Variants of a nanobody designed against a Chitinophaga iron-sulfur cluster assembly protein

The target is an iron-sulfur cluster assembly protein from Chitinophaga. Its binding site comprises the end of a helix, the acidic loop that follows, a set of largely hydrophobic strand residues and a second loop carrying both kinds of charge.

Target sequence: MATTFTAPLQLTDNAAAVVKQLLQGDVEAPYLRIGVKGGGCSGMGYMLGFDALREDDDLFEIAGIPVIIKKAHGMYLVGLEVDYQDQDDVRGFVFRKPE

Starting nanobody (VHH) sequence: EVQLVESGGGVVQPGGSLRLSCAASGFAIRDATMYWYRQAAGIERELIASISRRGIKKYVKSVKGRFTISRDNSENTMYLQMNSLRAEDTGLYYCAKKTFWLPSGPGAKPKTTAYWGQGTLVTVSS

Here is the predicted structure of the unmutated complex.
Amino acid sequence: MATTFTAPLQLTDNAAAVVKQLLQGDVEAPYLRIGVKGGGCSGMGYMLGFDALREDDDLFEIAGIPVIIKKAHGMYLVGLEVDYQDQDDVRGFVFRKPE
Amino acid sequence: EVQLVESGGGVVQPGGSLRLSCAASGFAIRDATMYWYRQAAGIERELIASISRRGIKKYVKSVKGRFTISRDNSENTMYLQMNSLRAEDTGLYYCAKKTFWLPSGPGAKPKTTAYWGQGTLVTVSS
């Protein structure tokens, strides 16, 4: 089972470090959820947060982090890179699709 | 699907006791922080107790020492033992589970998705 599923996305070292630091605190749940929202004419949005594992999730280990992804969302996340930026105007998680 | 079902409410005299239950499905309760809220007439819904995924229990001052939150992971159920009940404890009691979304992208702010049960009514009257 696990050998047939490769994680669809990557976390940069910056993103993984921030998530690991947050998980050491008193966060609401032990898993990082990454998913999609929207998808109309303006396109698809990405989101991340902490949550409990649900029956319709797949569980991955990505950069040492337990990541849950709803099965229905998986195909839309293929090739996604999650980064964390700490620049003058931009601070936070960002999502990119590499060329 | 996340579902929460509260039960155990009723009518009780001051000084009495009740035990509320919150049956959860669609997730494992041990992997989440769980909350009890109450809502009295004319008042906003108030957080009264929480139990973290690590088992740390927290209470607001008005119920500390009288109420005890607990959970049974094998039954996937959270409880609220309410002792020494007072008239001001009258209200609709809800259990809750939350997802905390991290800000991402320009101008994003943290957001929370809350999952609630239907509530169970507690009436404390002589």

All structures and all effects on binding are computed, not measured. Residues are numbered sequentially along each chain, not by an antibody scheme. Every change is made in the binder, on the running best, which is initially the starting design.

In design 1, it is R to Q at position 53 with W to Y at position 101 that is evaluated, and the result is predicted to bind more loosely than the running best. Binder R53, in CDR2, rests on target A29 and P30, while W101, in CDR3, covers target R33, M47, L48 and G49. The variant cannot be placed reliably on the target. A smaller ring may cover the strands less well, but the two changes cannot be separated.

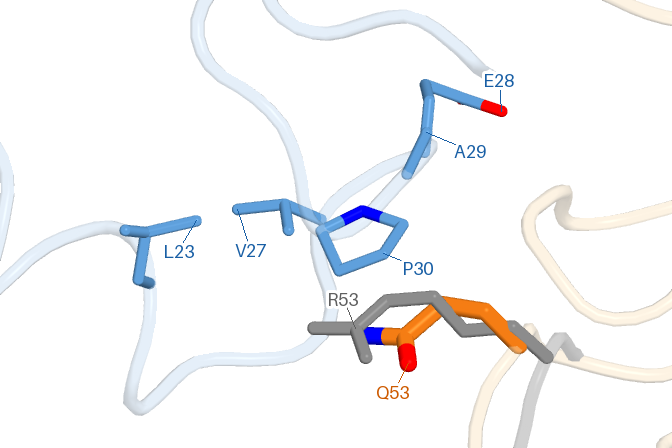
R to Q at position 53 is shown near target L23 and V27 to P30, with the old side chain gray, the new one orange and target residues blue. In every panel, a dashed line is a polar contact in that particular model; a bond that most other predictions lack is treated as absent in the text.

Design 2 examines Y to E at position 35 and T to K at position 99. Predicted binding is greatly diminished. Binder Y35, in CDR1, hydrogen-bonds to target E28, and T99, in CDR3, hydrogen-bonds to and lies against target D51. No dependable complex emerges for the variant. Repulsion from target E28 and crowding by the long lysine are both plausible causes.

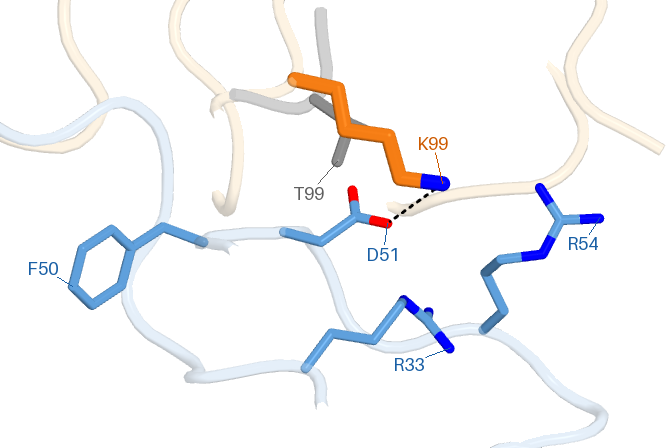
T to K at position 99 is shown with target R33, F50, D51 and R54.

In design 3, D to V at position 31 may render the binder less potent than the running best, according to the prediction. Binder D31, in CDR1, sits against target P30 and A52. Although these neighbors are nonpolar, the branched valine seems to suit them less well; its placement is too uncertain to show why.

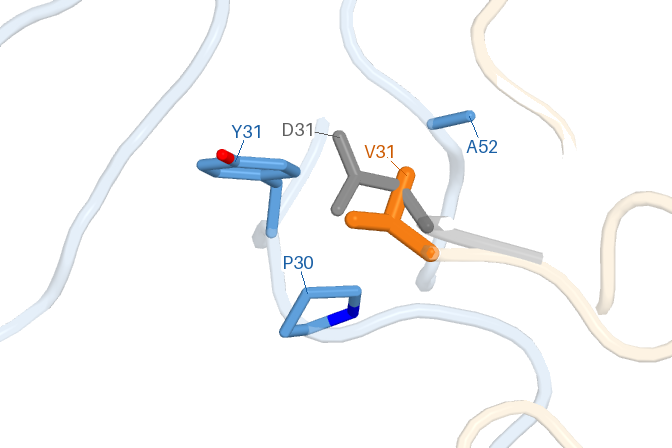
D to V at position 31 is shown with target P30, Y31 and A52.

As for design 4, with T to V at position 33 and W to N at position 101, the binder ends up binding far worse in the model. Binder T33, in CDR1, touches target E28 and shares a backbone hydrogen bond with it. The new contacts are unresolved. A small, polar asparagine is unlikely to replace the broad face that tryptophan lays on the target strands, though the valine may also contribute.

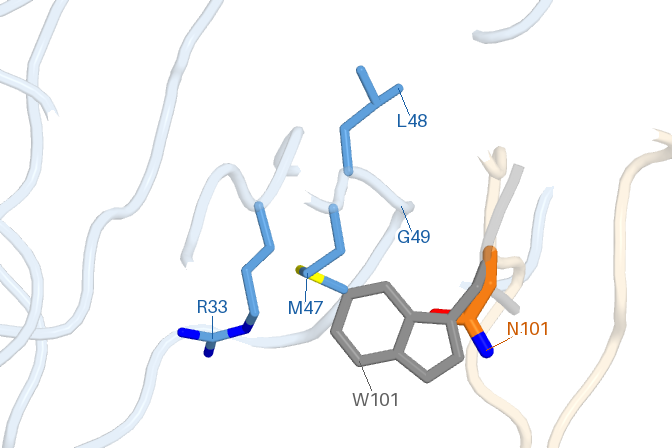
W to N at position 101 is shown with target R33, M47, L48 and G49.

What is modeled in design 5 is L to V at position 102, and it appears to impair binding severely. Binder L102, in CDR3, nestles among target L22, L48, F50 and F93 and pairs its backbone with that of L48. The variant finds no convincing position. Valine is shorter and branches next to the backbone, so it probably cannot fill this hydrophobic pocket.

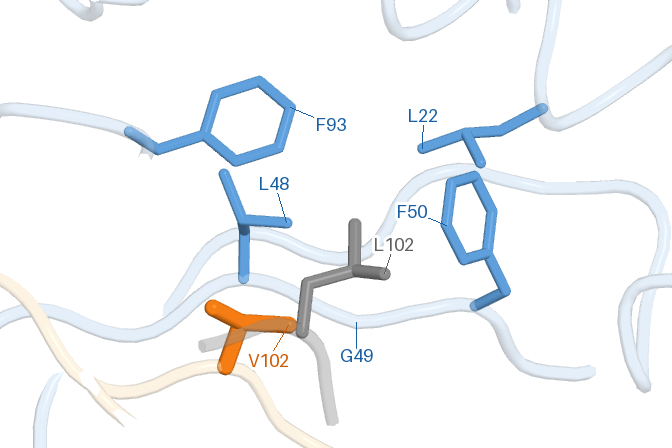
L to V at position 102 is shown with target L22, L48, G49, F50 and F93.

Following T to R at position 33, design 6 is predicted to bind more strongly. The arginine keeps threonine's packing and backbone hydrogen bond with target E28, and adds salt bridges to target D26 and E28 and a hydrogen bond to the D26 backbone. A long, positive side chain appears to complement the acidic loop. This design becomes the running best.

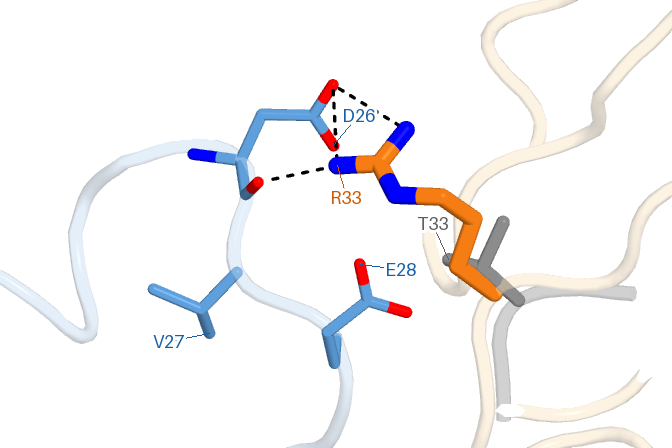
T to R at position 33 is shown with target D26, V27 and E28.

In design 7, it is L to F at position 102 that is evaluated, and the result is a far looser predicted binder. Leucine here contacts target L22, L48, G49, F50 and F93, whereas the phenylalanine variant has no trustworthy placement. Taken with the valine result, this suggests that the pocket selects for shape as well as hydrophobicity.

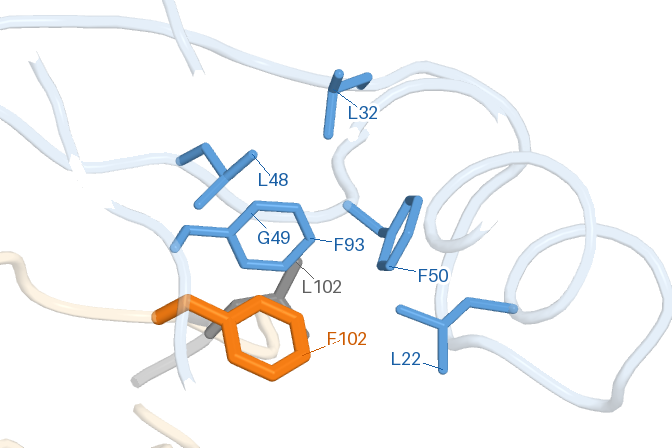
L to F at position 102 is shown with target L22, L32, L48, G49, F50 and F93.

Design 8 examines Y to V at position 35 and K to R at position 58. Computed binding is sharply diminished. Binder K58, in CDR2, has no consistent target partner in the running best, while Y35 hydrogen-bonds to target E28, which a valine side chain cannot do. Position 35 is the likelier cause, but neither change is isolated and the variant's geometry is uncertain.

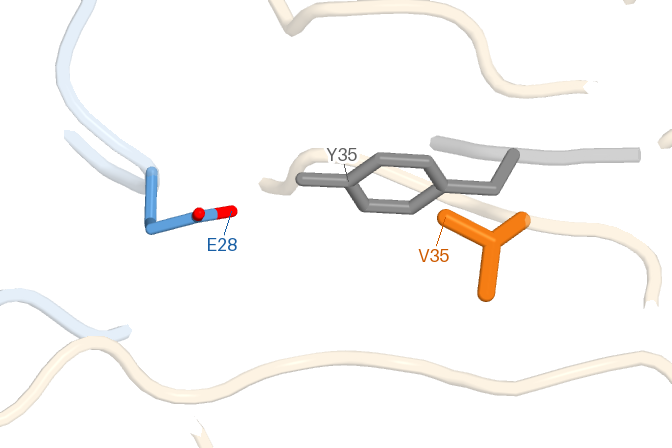
Y to V at position 35 is shown with target E28.

In design 9, Y to N at position 35 is expected to render the binder far less potent. The hydrogen bond to target E28 disappears, and asparagine makes no lasting contact in its place. Polarity alone seems insufficient, presumably because the side chain also needs tyrosine's reach and bulk.

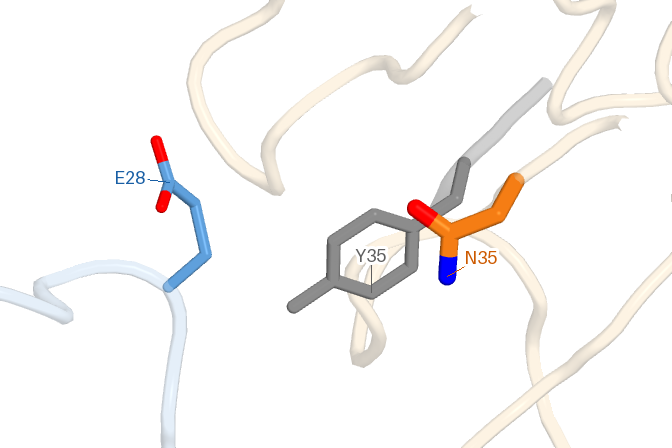
Y to N at position 35 is shown with target E28.

As for A to L at position 28, design 10 ends up with about the same predicted binding as before. Binder A28, in CDR1, only grazes target L53, and leucine merely brushes target A52 and L53. The position seems too peripheral for the added bulk to matter, and the change is not kept.

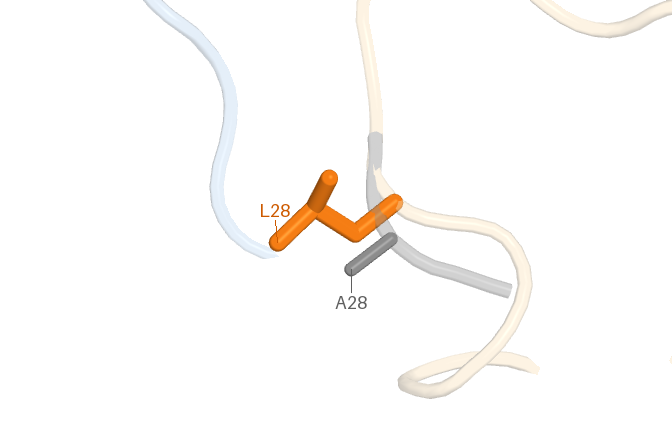
A to L at position 28 is shown, with no target residue close enough to be drawn.

What is modeled in design 11 is K to R at position 97 with P to N at position 103, and the pair appears to impair binding. Arginine retains lysine's salt bridge to target D51, without the close approach to the like-charged target R54. Proline's glancing contact with target F93 gives way to asparagine packing against target L48 and F95, with a backbone hydrogen bond to L48.

Elsewhere, binder R53 gains a hydrogen bond to the target V27 backbone. However, binder T99 loses one to target R54, and binder F100 and S104 lose their packing against target E28 and F93, respectively. These scattered losses may outweigh the gains, though neither CDR3 change can be blamed alone.

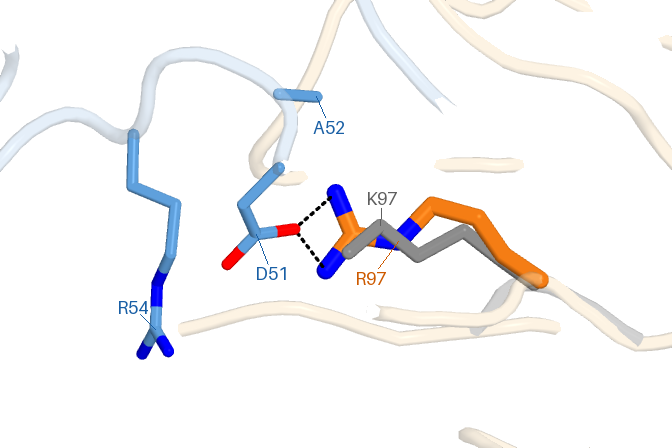
K to R at position 97 is shown with target D51, A52 and R54.

Following T to R at position 99, design 12 binds much more weakly in the prediction. Binder T99 lies against target D51 and hydrogen-bonds to both it and target R54; the arginine variant does not settle into a defined complex. Although D51 offers an opposite charge, a long, positive side chain may lack room here or be repelled by target R54. The lysine in design 2 fits this reading.

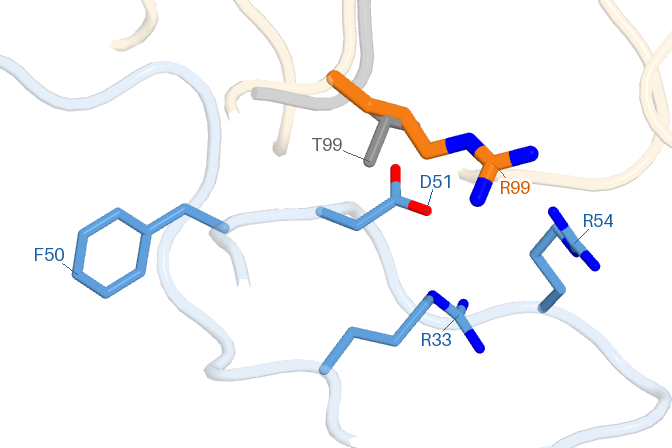
T to R at position 99 is shown with target R33, F50, D51 and R54.

In design 13, it is R to F at position 53 that is evaluated, and the result is predicted to be a tighter binder. Where arginine rests on target A29 and P30, phenylalanine extends across V27 and E28 as well. A flat ring probably matches the nonpolar parts of this loop better. The change joins binder R33 in the running best.

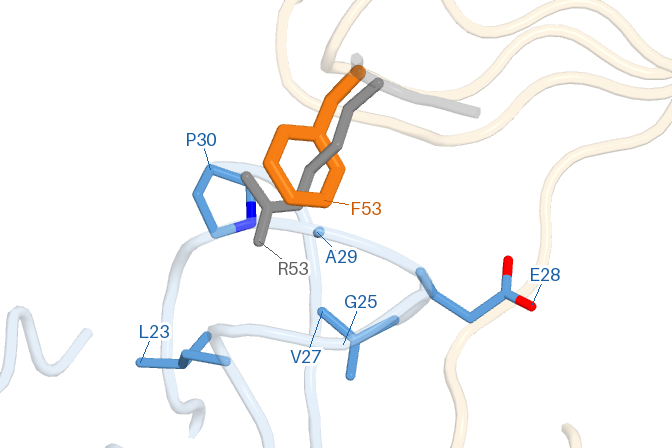
R to F at position 53 is shown with target L23, G25 and V27 to P30.

Design 14 examines R to E at position 33 and Y to F at position 35. Predicted binding is diminished. Glutamate keeps the packing and backbone hydrogen bond with target E28, but brings a like charge beside it and forfeits the salt bridge to target D26. Phenylalanine, lacking the hydroxyl, loses tyrosine's hydrogen bond and packing with E28, and binder L102 loses contact with target G49. Both changes plausibly loosen the hold on the acidic loop, in unknown proportions.

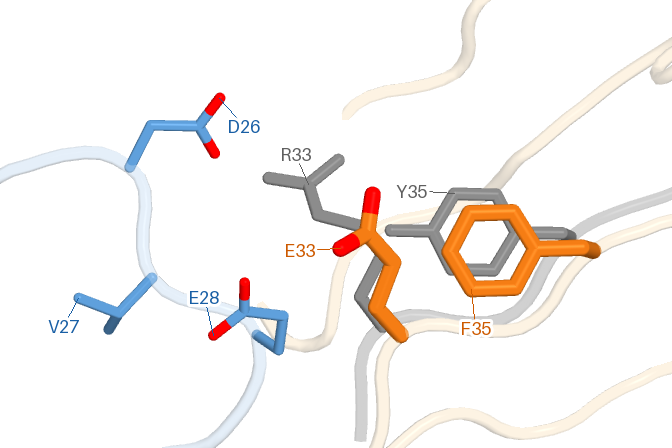
R to E at position 33 and Y to F at position 35 are shown with target D26, V27 and E28.

In design 15, F to R at position 27 is computed to render the binder much less potent. Binder F27, in CDR1, lies against target A52, whereas arginine only skims target L53. Binder V2 also loses contact with target R54, as does binder F100 with target E28. The ring may therefore help to position neighboring parts of the binder.

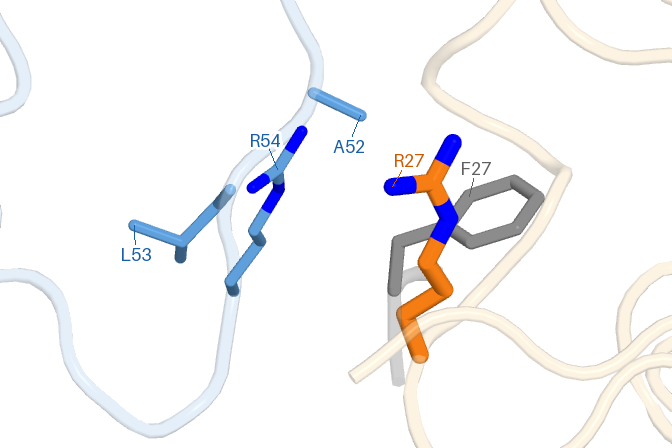
F to R at position 27 is shown with target A52, L53 and R54.

As for T to V at position 99, design 16 ends up binding better in the model. Valine, similar to threonine in size, stays against target D51 but gives up the hydrogen bond. Binder R33 regains a salt bridge to target E28, absent in the preceding running best. Meanwhile, binder F100 loses its backbone hydrogen bond with target F50, and binder L102 its packing against target G49 and F50. These contacts do not readily explain the gain, though compact shape may matter more here than polarity. The change is carried forward.

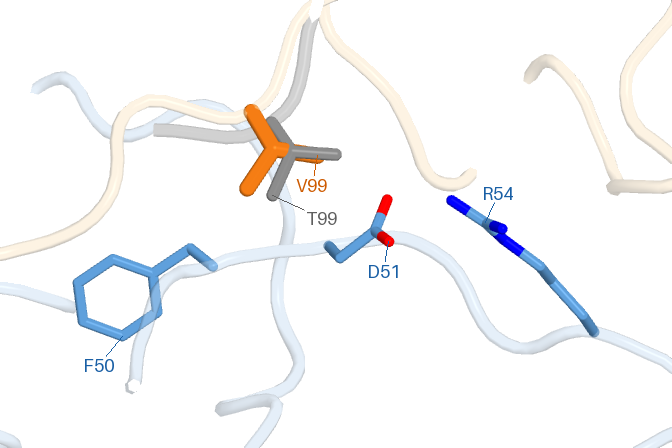
T to V at position 99 is shown with target F50, D51 and R54.

What is modeled in design 17 is L to M at position 102, and it appears to leave binding essentially unaffected. Methionine preserves the backbone hydrogen bond to target L48 and the packing against L48 and F93, while exchanging target L22 for F50. Its flexible chain may adapt to the pocket in a way that valine and phenylalanine cannot. The running best retains leucine.

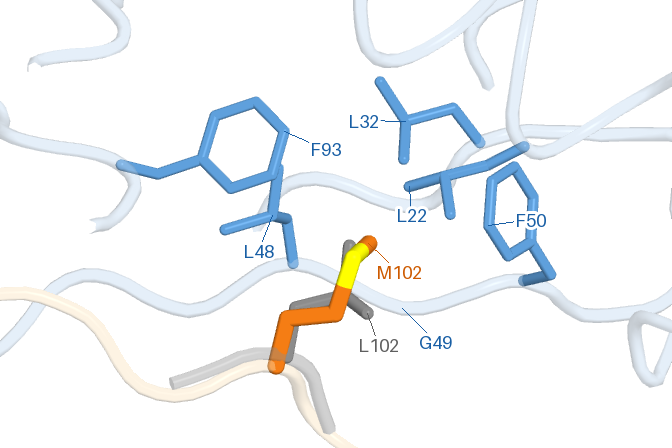
L to M at position 102 is shown with target L22, L32, L48, G49, F50 and F93.

Following F to K at position 100 and S to V at position 104, design 18 is predicted to bind more strongly. Lysine lies against target E28, as phenylalanine does, and adds a salt bridge to it. Valine contacts target L48 and F95, where serine contacts F93 and F95. Matching charge at the loop and hydrophobicity at the strands could each help, but neither CDR3 change is tested alone. Both are kept.

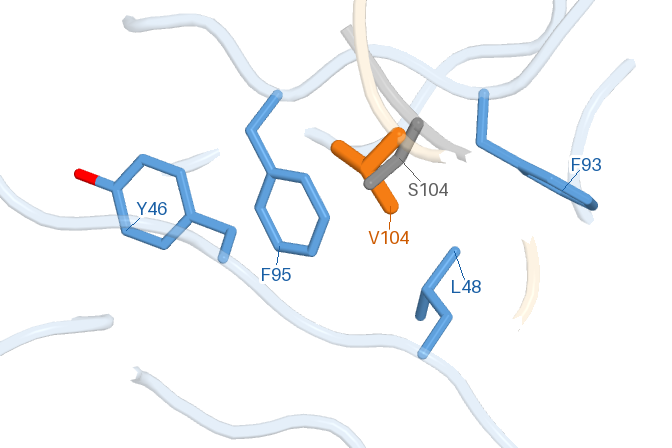
S to V at position 104 is shown with target Y46, L48, F93 and F95.

Design 18 is the best overall, carrying the new binder residues R33, F53, V99, K100 and V104. It is predicted to bind far better than the starting design, and its interface is modeled with confidence.

Final sequence: EVQLVESGGGVVQPGGSLRLSCAASGFAIRDARMYWYRQAAGIERELIASISFRGIKKYVKSVKGRFTISRDNSENTMYLQMNSLRAEDTGLYYCAKKVKWLPVGPGAKPKTTAYWGQGTLVTVSS

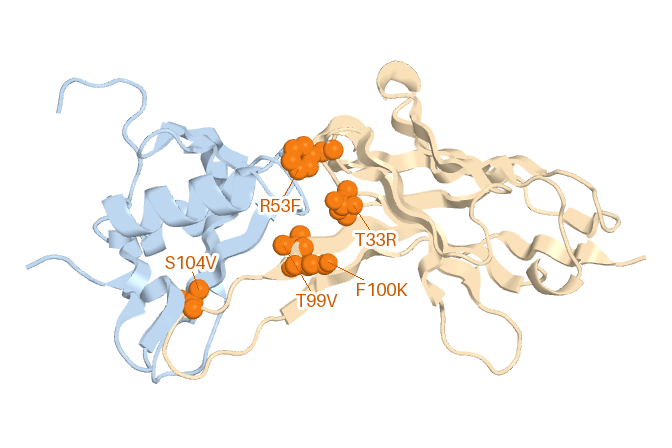
The whole final complex is shown with the target pale blue, the binder pale orange and the side chains that differ from the start as orange spheres.

The predictions favor a binder that meets target D26 and E28 with positive charge and hydrogen-bond donors: arginine at position 33, tyrosine at 35 and, on the evidence of a paired change, lysine at 100. They favor phenylalanine at 53 over target V27 to P30, and phenylalanine at 27 and a compact valine at 99 against target A52 and D51. On the hydrophobic strands, they favor leucine or methionine at 102, with tryptophan at 101 and valine at 104 supported only by paired changes.

The predictions argue against valine or phenylalanine at binder position 102, short side chains at 35, valine at 31, arginine at 27 and probably acidic residues facing target E28. Long, positive side chains at 99 are also disfavored despite the nearby target D51, so charge pairing appears to help only where the surroundings accommodate it.